Client: The site I want to cover poses a mixed chemical problem. One strand, Gln71 to Gln75, offers backbone groups that need hydrogen-bonding partners, while its side chains are a mix of polar and greasy. Beside it lie His61, Ser63, Thr123, His124 and Val126. A binder has to satisfy the polar groups and bury the greasy ones at once. The target is the DUF6741 domain-containing protein from Agaricales, possibly just one domain of it.
Target sequence: MPHLTGLNQHPFSTFRQIRFKRKGAFSAGVTLAEAQAHIRLSHNDHYTIYDLNADGRGTIHLSVTWNGYPQMAYQIPLDSRTGRFSLETLARRISRACVHYLQSNGIPVARDRIELHHIEEVTHGVWQPMLRAI
The binder is a nanobody, numbered sequentially along its chain.
Starting nanobody: QVQLQESGGGLVQPGGSLRLSCAASGSTSRIIFVGWYRQAPGKQREQVATIRSSGATYYADSVKGRFTISRDNAKNTVYLQMNSLKPEDTAVYYCNALTPIAPGIGLFSWGQGTQVTVSS

Co-folded model of the target and the binder:
């Protein structure tokens, strides 16, 4: 499947990944529209802010890149009260950032035609979404 | 809009040293972090080292202990000191910088790259 994410989409690098899988689904992947609708996800409460190398305010940066367009970063708060955060809330915020990126750059792809599969850490506390047009 | 220029690349023997510079110009009043990345032919671009405005640094495992990132805020320049160079360090080295453009939103700027070749 083609991937429309950031720097080089080769499988040669191994980075930490956080997958977004619908509760009860066999495989990972949710559309940006589904993520904004706050769809239930497997392992929603299984991650901590330390798993994402969040800063002192519980925030990460999401780096969004599309071939031929500027690379931008979005601050994404995790809103942890116990050190754990909601993966569903994270997916929603990632989707909103990606939609903002697409609209800001005039990229004409609908939210229900873009699938978020996972995020991958590209540097400490900076994550890149793996997006696929469907 | 930040403009970045790398310099200091070249040909060096194994075990040698090089110092790369990344000079920032333009709208440089608040750089959130600067990173060095490298890309060898046929490989994905990989992170080498970063330095945040706080001074916090990060190094890839493959360069830790050999490479040092530092900055001179007065000159808006970030350096990568590369010691004990190995043939696997051969790559085009790129710097990037993250600068704010709106609350919670930043823009990455990339330099054009500088070639480092480690060969006997």
């Amino acid at each position: 499947m083609p991937h429309l994410t950031g720097l080089n989409q080769h499988p040669f690098s191994t980075f930490r990944q956080i997958r977004f899988k619908r509760k009860g689904a066999f495989s990972a992947g949710v559309t940006l529209a589904e993520a904004q609708a706050h769809i239930r996800l497997s392992h929603n409460d299984h991650y901590t802010i330390y798993d994402l190398n969040a800063d002192g305010r519980g925030t990460i940066h999401l780096s969004v890149t599309w071939n031929g367009y500027p690379q931008m970063a979005y601050q994404i708060p995790l809103d942890s009260r116990t050190g754990r955060f909601s993966l569903e809330t994270l997916a929603r915020r990632i989707s909103r950032a990606c939609v903002h990126y697409l609209q800001s750059n005039g990229i004409p792809v609908a939210r229900d035609r873009i699938e978020l599969h996972h995020i991958e850490e590209v540097t400490h506390g900076v994550w890149q979404p793996m997006l696929r047009a469907i | 809009q930040v403009q970045l220029q790398e310099s200091g690349g070249g040909l060096v023997q194994p075990g040698g040293s090089l110092r790369l510079s990344c000079a920032a110009s333009g709208s440089t009043s608040r750089i959130i972090f600067v990173g060095w990345y490298r890309q060898a032919p046929g490989k994905q671009r990989e992170q080498v080292a970063t330095i945040r405005s706080s001074g916090a640094t990060y190094y890839a495992d493959s360069v830790k202990g050999r490479f040092t990132i530092s900055r001179d805020n007065a000159k808006n320049t970030v350096y990568l000191q590369m010691n004990s160079l190995k043939p696997e360090d051969t790559a085009v080295y790129y710097c990037n910088a993250l600068t704010p453009i709106a609350p919670g939103i930043g823009l990455f700027s990339w330099g054009q790259g500088t070639q480092v070749t480690v060969s006997s």

Consultant: Everything I say about structure or binding comes from computation on modelled interfaces, not from experiment. In the starting model, three residues of the binder's CDR3, Gly104, Gly106 and Phe108, form backbone-to-backbone hydrogen bonds with the target's Gln75, Ala73 and Gln71. I call the best design so far the template; at first, that is your starting nanobody.

Client: Round one is F108T, in CDR3. "F108T would impair recognition of the target." True?

Consultant: True, recognition is predicted to be impaired, and the template stays. Phe108 packs on the target's Gln71, Met72 and Ala73 besides its backbone bond to Gln71. With Thr108 the model finds no placement it can trust, so no new contacts can be read. A likely reason is that threonine is smaller and has no aromatic ring to cover that patch.

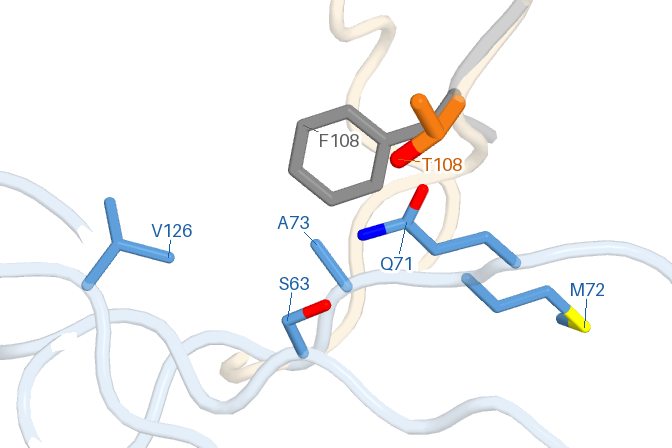
F108T, with the old side chain gray, the new one orange and target residues including Gln71, Met72 and Ala73 blue; the variant is laid onto the earlier design's pose. Throughout, dashed lines are the polar contacts of just the one model drawn; some don't hold up in repeat predictions, and the text doesn't count them.

Client: Next is I105P, also in CDR3. Is this variant a weaker or stronger partner for the target?

Consultant: Much weaker, by prediction, so the template is unchanged. Ile105 packs on the target's Tyr74 and sits between two glycines that bond through their backbones. The model cannot place Pro105 reliably. Proline is rigid and lacks a backbone N–H, which probably suits this strand-like stretch badly.

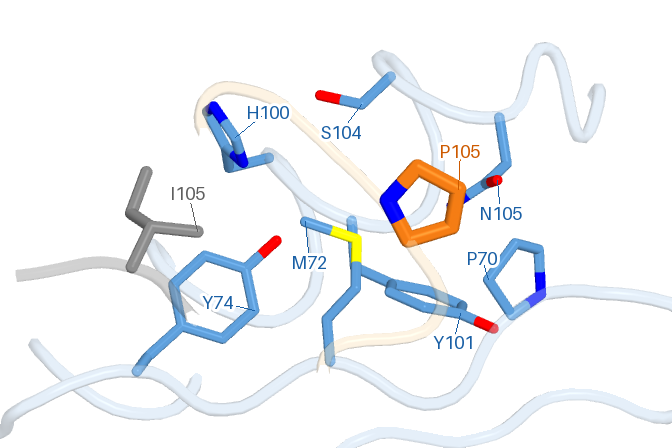
I105P laid onto the earlier design's pose, near target residues including Met72, Tyr74 and His100.

Client: Now Y58G, in CDR2. Is it worth synthesizing if my goal is tighter predicted binding?

Consultant: No, it is expected to bind worse, and the template stands. Tyr58 packs on the target's His124. Glycine has no side chain to replace that contact, which may be why the modelled complex loses its definition.

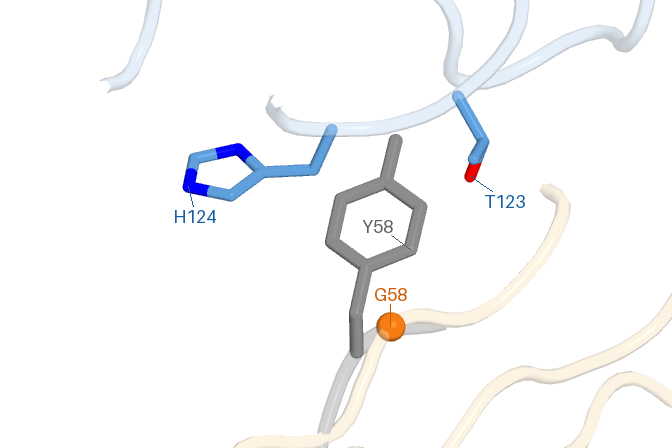
Y58G, facing target residues Thr123 and His124.

Client: Back to position 108, with F108Q. Would this variant be preferred over the template for engaging the target?

Consultant: No, the template is predicted to bind far better and is kept. Phe108's packing on Gln71, Met72 and Ala73 has no dependable successor, because Gln108 gets no trustworthy position. Glutamine has some length, but it is polar and not aromatic, a probable mismatch for the greasy part of this patch.

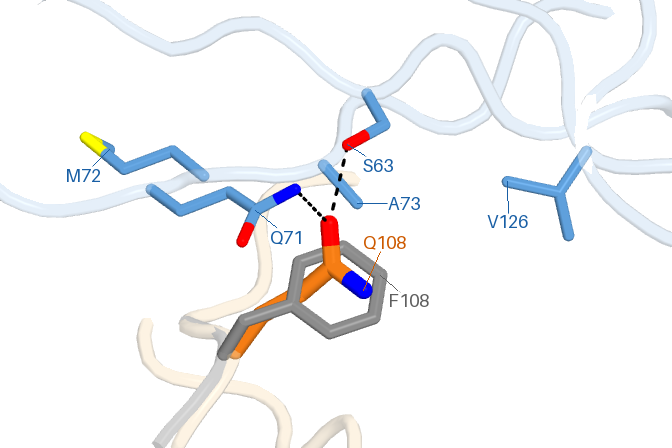
F108Q, beside target residues including Gln71, Met72 and Ala73.

Client: Then F108P. "F108P would impair recognition of the target." True?

Consultant: True, and the predicted impairment is large; the template does not change. The same Phe108 contacts are at stake, and the model is unsure where Pro108 would go. Proline has neither the aromatic ring nor a backbone N–H, so both the packing and the backbone pairing could suffer.

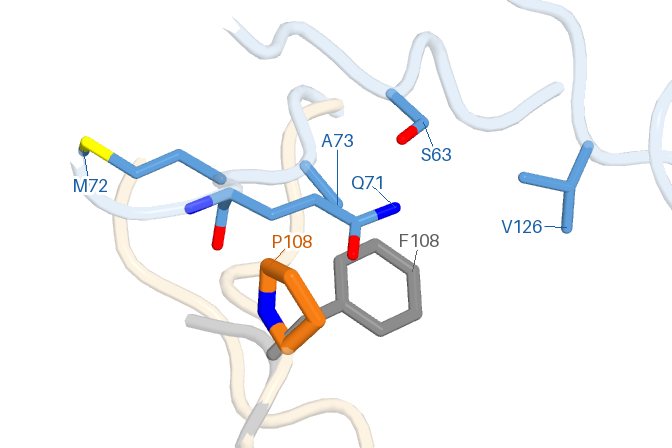
F108P laid onto the earlier design's pose, beside target residues including Gln71, Met72 and Ala73.

Client: G104W puts a large residue near the start of the CDR3 contact strand. Is it a weaker or stronger partner?

Consultant: Weaker, it appears from the modelling, so the template remains. Gly104 contributes only its backbone, bonded to that of the target's Gln75. Trp104 yields no pose worth reading. The likely trouble is bulk, introduced where the binder's backbone runs close to the target's.

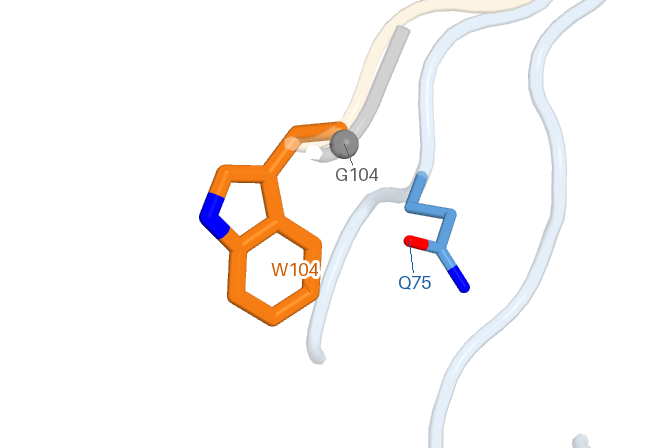
G104W, beside target residue Gln75.

Client: F108L keeps position 108 greasy. Is it worth synthesizing if I want predicted binding to tighten?

Consultant: No, it is expected to bind far worse, and the template holds. Leu108 is hydrophobic, yet the model still cannot settle it against Gln71, Met72 and Ala73. Greasiness alone therefore seems insufficient here; the flat aromatic ring of phenylalanine may be what matters.

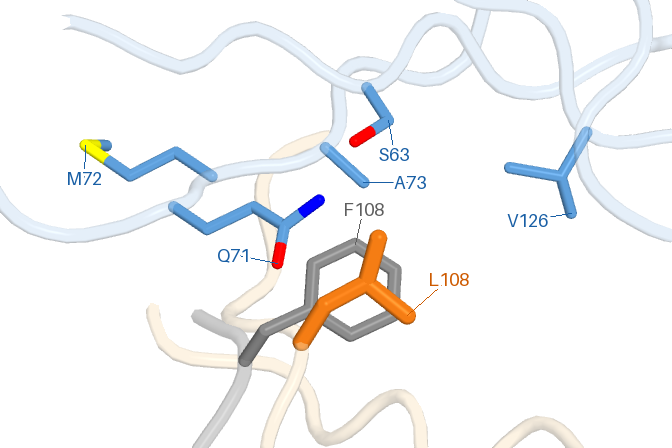
F108L, beside target residues including Gln71, Met72 and Ala73.

Client: Moving to CDR1, R30S removes a positive charge. Would it be preferred over the template?

Consultant: Yes, it is predicted to bind far better, and it becomes the new template. The contacts only partly account for this. Neither Arg30 nor Ser30 holds a steady contact with the target. Elsewhere, the binder's Thr50 gains a hydrogen bond to the target's Thr123, but that seems a small change for so large an effect.

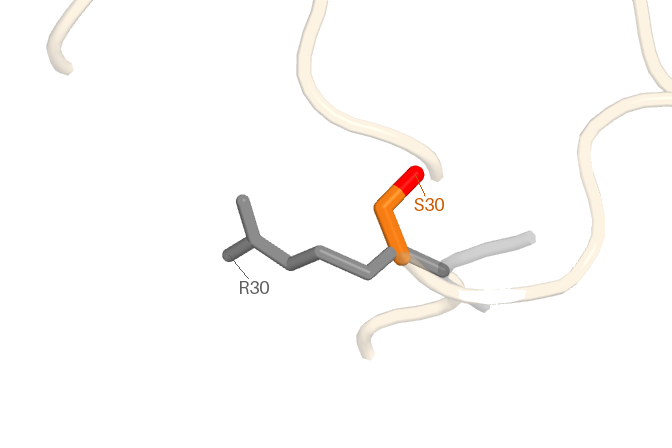
R30S, with no target residue close enough to be drawn.

Client: On this new template, F108Q comes up again. "F108Q would impair recognition of the target." True?

Consultant: True, with a large predicted loss, so the R30S design stays the template. In it, Phe108 packs on the target's Ser63 as well as Gln71, Met72 and Ala73, and keeps its backbone bond to Gln71. Gln108 again has no reliable position. Its polar, non-aromatic side chain remains the probable problem.

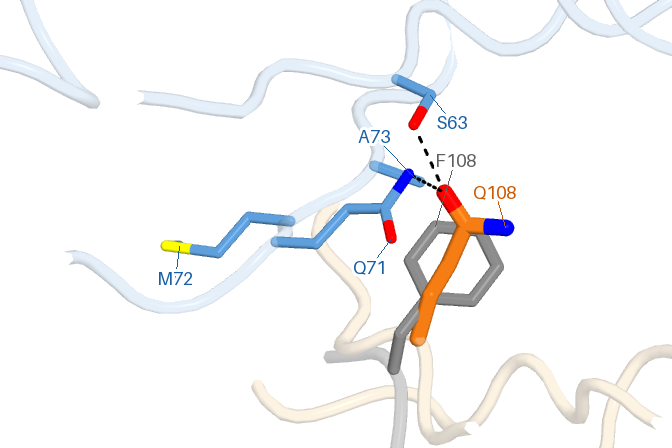
F108Q on the R30S template, beside target residues Ser63, Gln71, Met72 and Ala73.

Client: And F108N, with a shorter amide side chain? Weaker or stronger?

Consultant: Far weaker, according to the predictions; the template is retained. Asn108 would have to replace the same four packing contacts, and the model offers no credible arrangement. Asparagine is smaller than phenylalanine, polar and without a ring, so it probably leaves the patch poorly covered.

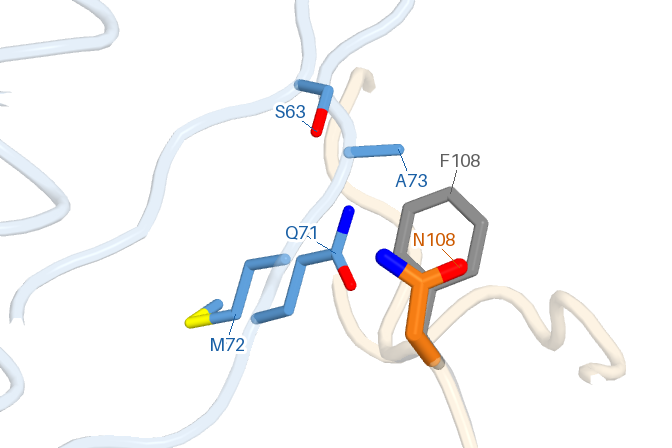
F108N laid onto the earlier design's pose, beside target residues Ser63, Gln71, Met72 and Ala73.

Client: In CDR2, R52W exchanges a charged side chain for a large aromatic one. Is it worth synthesizing for stronger predicted binding?

Consultant: Yes, likely worth it: binding is predicted to improve, and R52W joins R30S in the template. Arg52's side chain makes a hydrogen bond to the backbone of the target's His124. Trp52 gives that up and packs on His61 and Val126 instead. The broad aromatic surface presumably repays the lost bond.

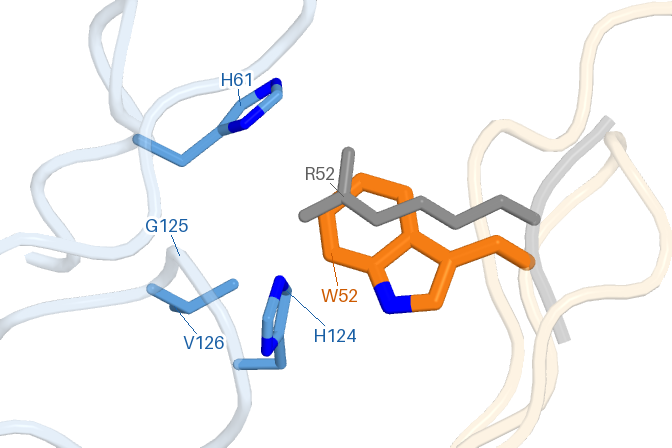
R52W, near target residues including His61, His124 and Val126.

Client: S29D adds a negative charge in CDR1. Would it be preferred over the template?

Consultant: No; neither is predicted to bind better, so the template is left alone. Ser29 has no steady contact with the target, and neither does Asp29. The position is probably too remote for the new charge to matter much.

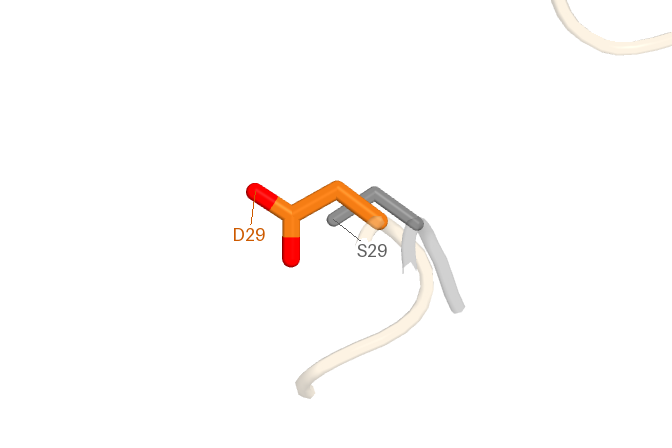
S29D, with no target residue close enough to be drawn.

Client: Y58N returns to the CDR2 tyrosine. "Y58N would impair recognition of the target." True?

Consultant: True, recognition is predicted to be impaired, and the template stays as it was. Tyr58 packs on the target's His124, whereas Asn58 only grazes it. Around it, Phe33 shifts from Val126 to Thr123, Gln47 and Thr50 lose their contacts with Thr123, and Arg45 and Trp110 pick up the target's Pro11. Asparagine's small polar side chain probably cannot fill the tyrosine's place.

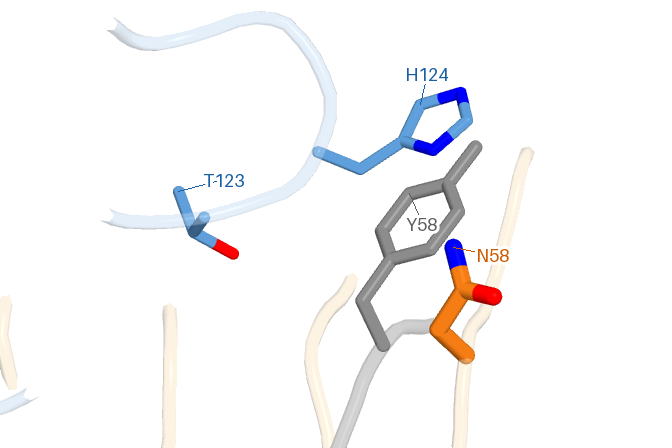
Y58N, facing target residues Thr123 and His124.

Client: L107I swaps one greasy CDR3 residue for another. Weaker or stronger?

Consultant: Apparently neither, as modelled, so the template keeps Leu107. Leucine touches the target's Pro70, Gln71 and Met72 only lightly, while Ile107 packs on Pro70. The binder's Gln44 also gains packing on Pro11. The two side chains are alike in size and greasiness, which fits the even result.

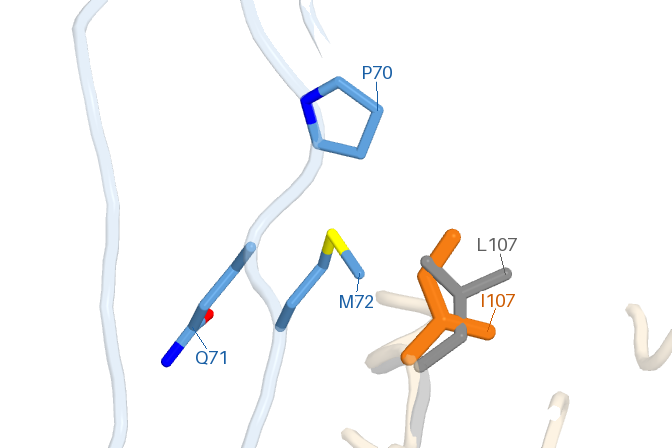
L107I, near target residues Pro70, Gln71 and Met72.

Client: I105M replaces isoleucine with a longer, more flexible side chain. Is it worth synthesizing for a predicted gain in binding?

Consultant: Probably not; predicted binding looks unchanged, and the template keeps Ile105. Met105 still packs on the target's Tyr74 and adds His100, while the binder's Tyr37 gains packing on Val122. Both side chains are greasy, so each probably suits Tyr74; the extra contacts bring no visible benefit.

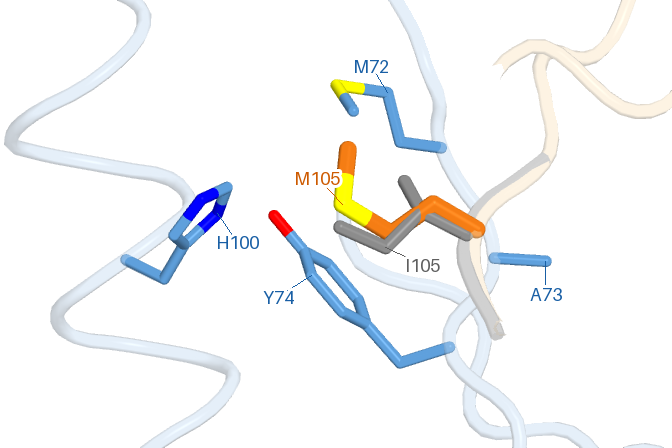
I105M, near target residues including Tyr74 and His100.

Client: F108P is next, this time on the template carrying R30S and R52W. Would it be preferred?

Consultant: No, the template is predicted to bind far better and is kept. Phe108 still packs on Ser63, Gln71, Met72 and Ala73 and bonds through its backbone to Gln71. Pro108 has no position the model can vouch for. As before, the missing ring and the missing N–H are the plausible causes.

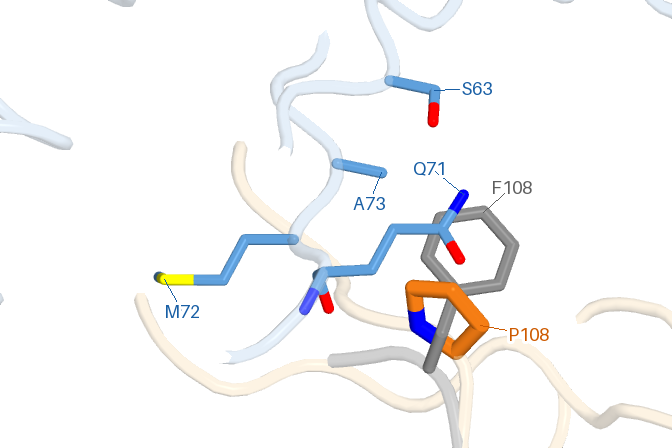
F108P on the R30S+R52W template, laid onto the earlier design's pose, beside target residues Ser63, Gln71, Met72 and Ala73.

Client: G106Y adds an aromatic side chain in the middle of the contact strand. "G106Y would impair recognition of the target." True?

Consultant: True, the prediction is impaired recognition, and the template keeps Gly106. Tyr106 retains the backbone bond to the target's Ala73 and even packs on His61 and Ala73, while Ile105 gains His100. But Phe33 loses Val126, and Thr50 loses its hydrogen bond to Thr123. The bulky side chain may gain its contacts at its neighbors' expense.

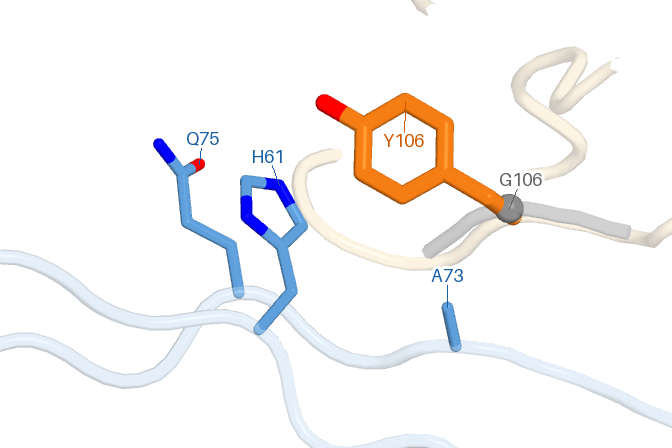
G106Y, beside target residues His61, Ala73 and Gln75.

Client: F33L, in CDR1, trades an aromatic residue for a smaller greasy one. Weaker or stronger?

Consultant: Stronger, it appears from the predictions, and F33L enters the template. The contacts do not explain why. Phe33 packs on the target's Val126, while Leu33 barely reaches it, and Phe108 loses its packing on Ser63 and Ala73.

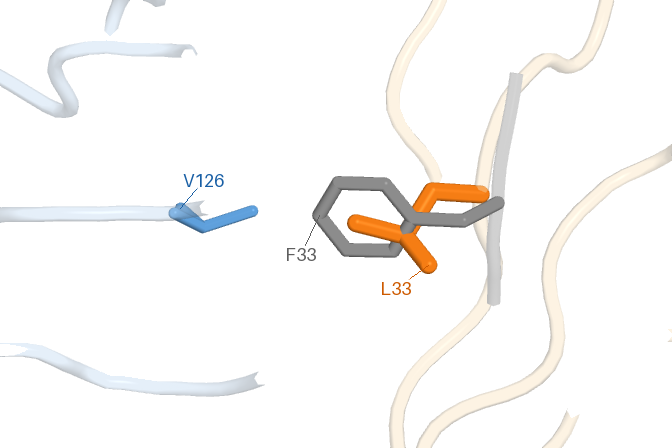
F33L, near target residue Val126.

Client: Which design is the overall best, then?

Consultant: The one carrying R30S+R52W+F33L, predicted to bind far better than the starting nanobody.
Final nanobody: QVQLQESGGGLVQPGGSLRLSCAASGSTSSIILVGWYRQAPGKQREQVATIWSSGATYYADSVKGRFTISRDNAKNTVYLQMNSLKPEDTAVYYCNALTPIAPGIGLFSWGQGTQVTVSS

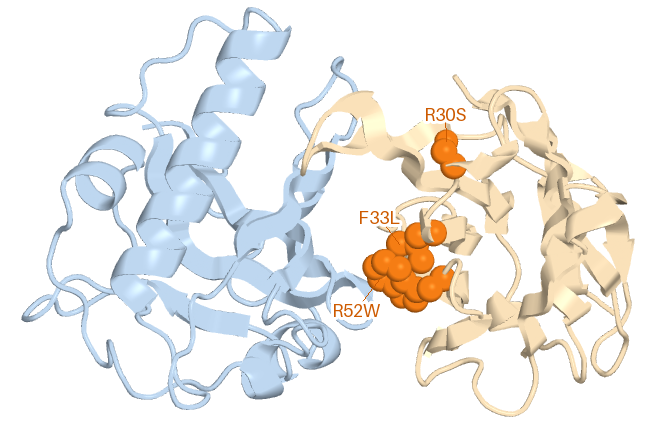
The whole final complex, with the target pale blue, the binder pale orange and the side chains that differ from the start as orange spheres.

Client: What does this target want from a binder?

Consultant: The predictions favor a CDR3 strand that pairs with the target's Gln71 to Gln75. Gly104, Gly106 and Phe108 make the backbone bonds. Keep the two glycines: the one bulky replacement tried at each, tryptophan at 104 and tyrosine at 106, is predicted to hurt.

Phe108 looks the least replaceable. Threonine, glutamine, asparagine, leucine and proline all fare worse there, so the position seems to want an aromatic ring, though no other aromatic residue is tested. Between these anchors, position 105 wants a greasy side chain against Tyr74: isoleucine and methionine look equal, and proline is to be avoided. Position 107 accepts leucine or isoleucine.

In CDR2, keep Tyr58 against His124, since glycine and asparagine both look worse, and favor Trp52 over arginine for packing on His61 and Val126. In CDR1, Ser30 is favored over arginine and Leu33 over phenylalanine, but the contacts give no full reason for either, so treat those as observations rather than rules. Position 29 tolerates serine or aspartate.

Gln47 and Thr50 on Thr123, Leu98 on Ala73 and Trp110 on Gln71 complete the modelled interface. None of them is varied here, so keeping them is the cautious choice, not a tested one. Whether any of these designs binds in reality remains unknown.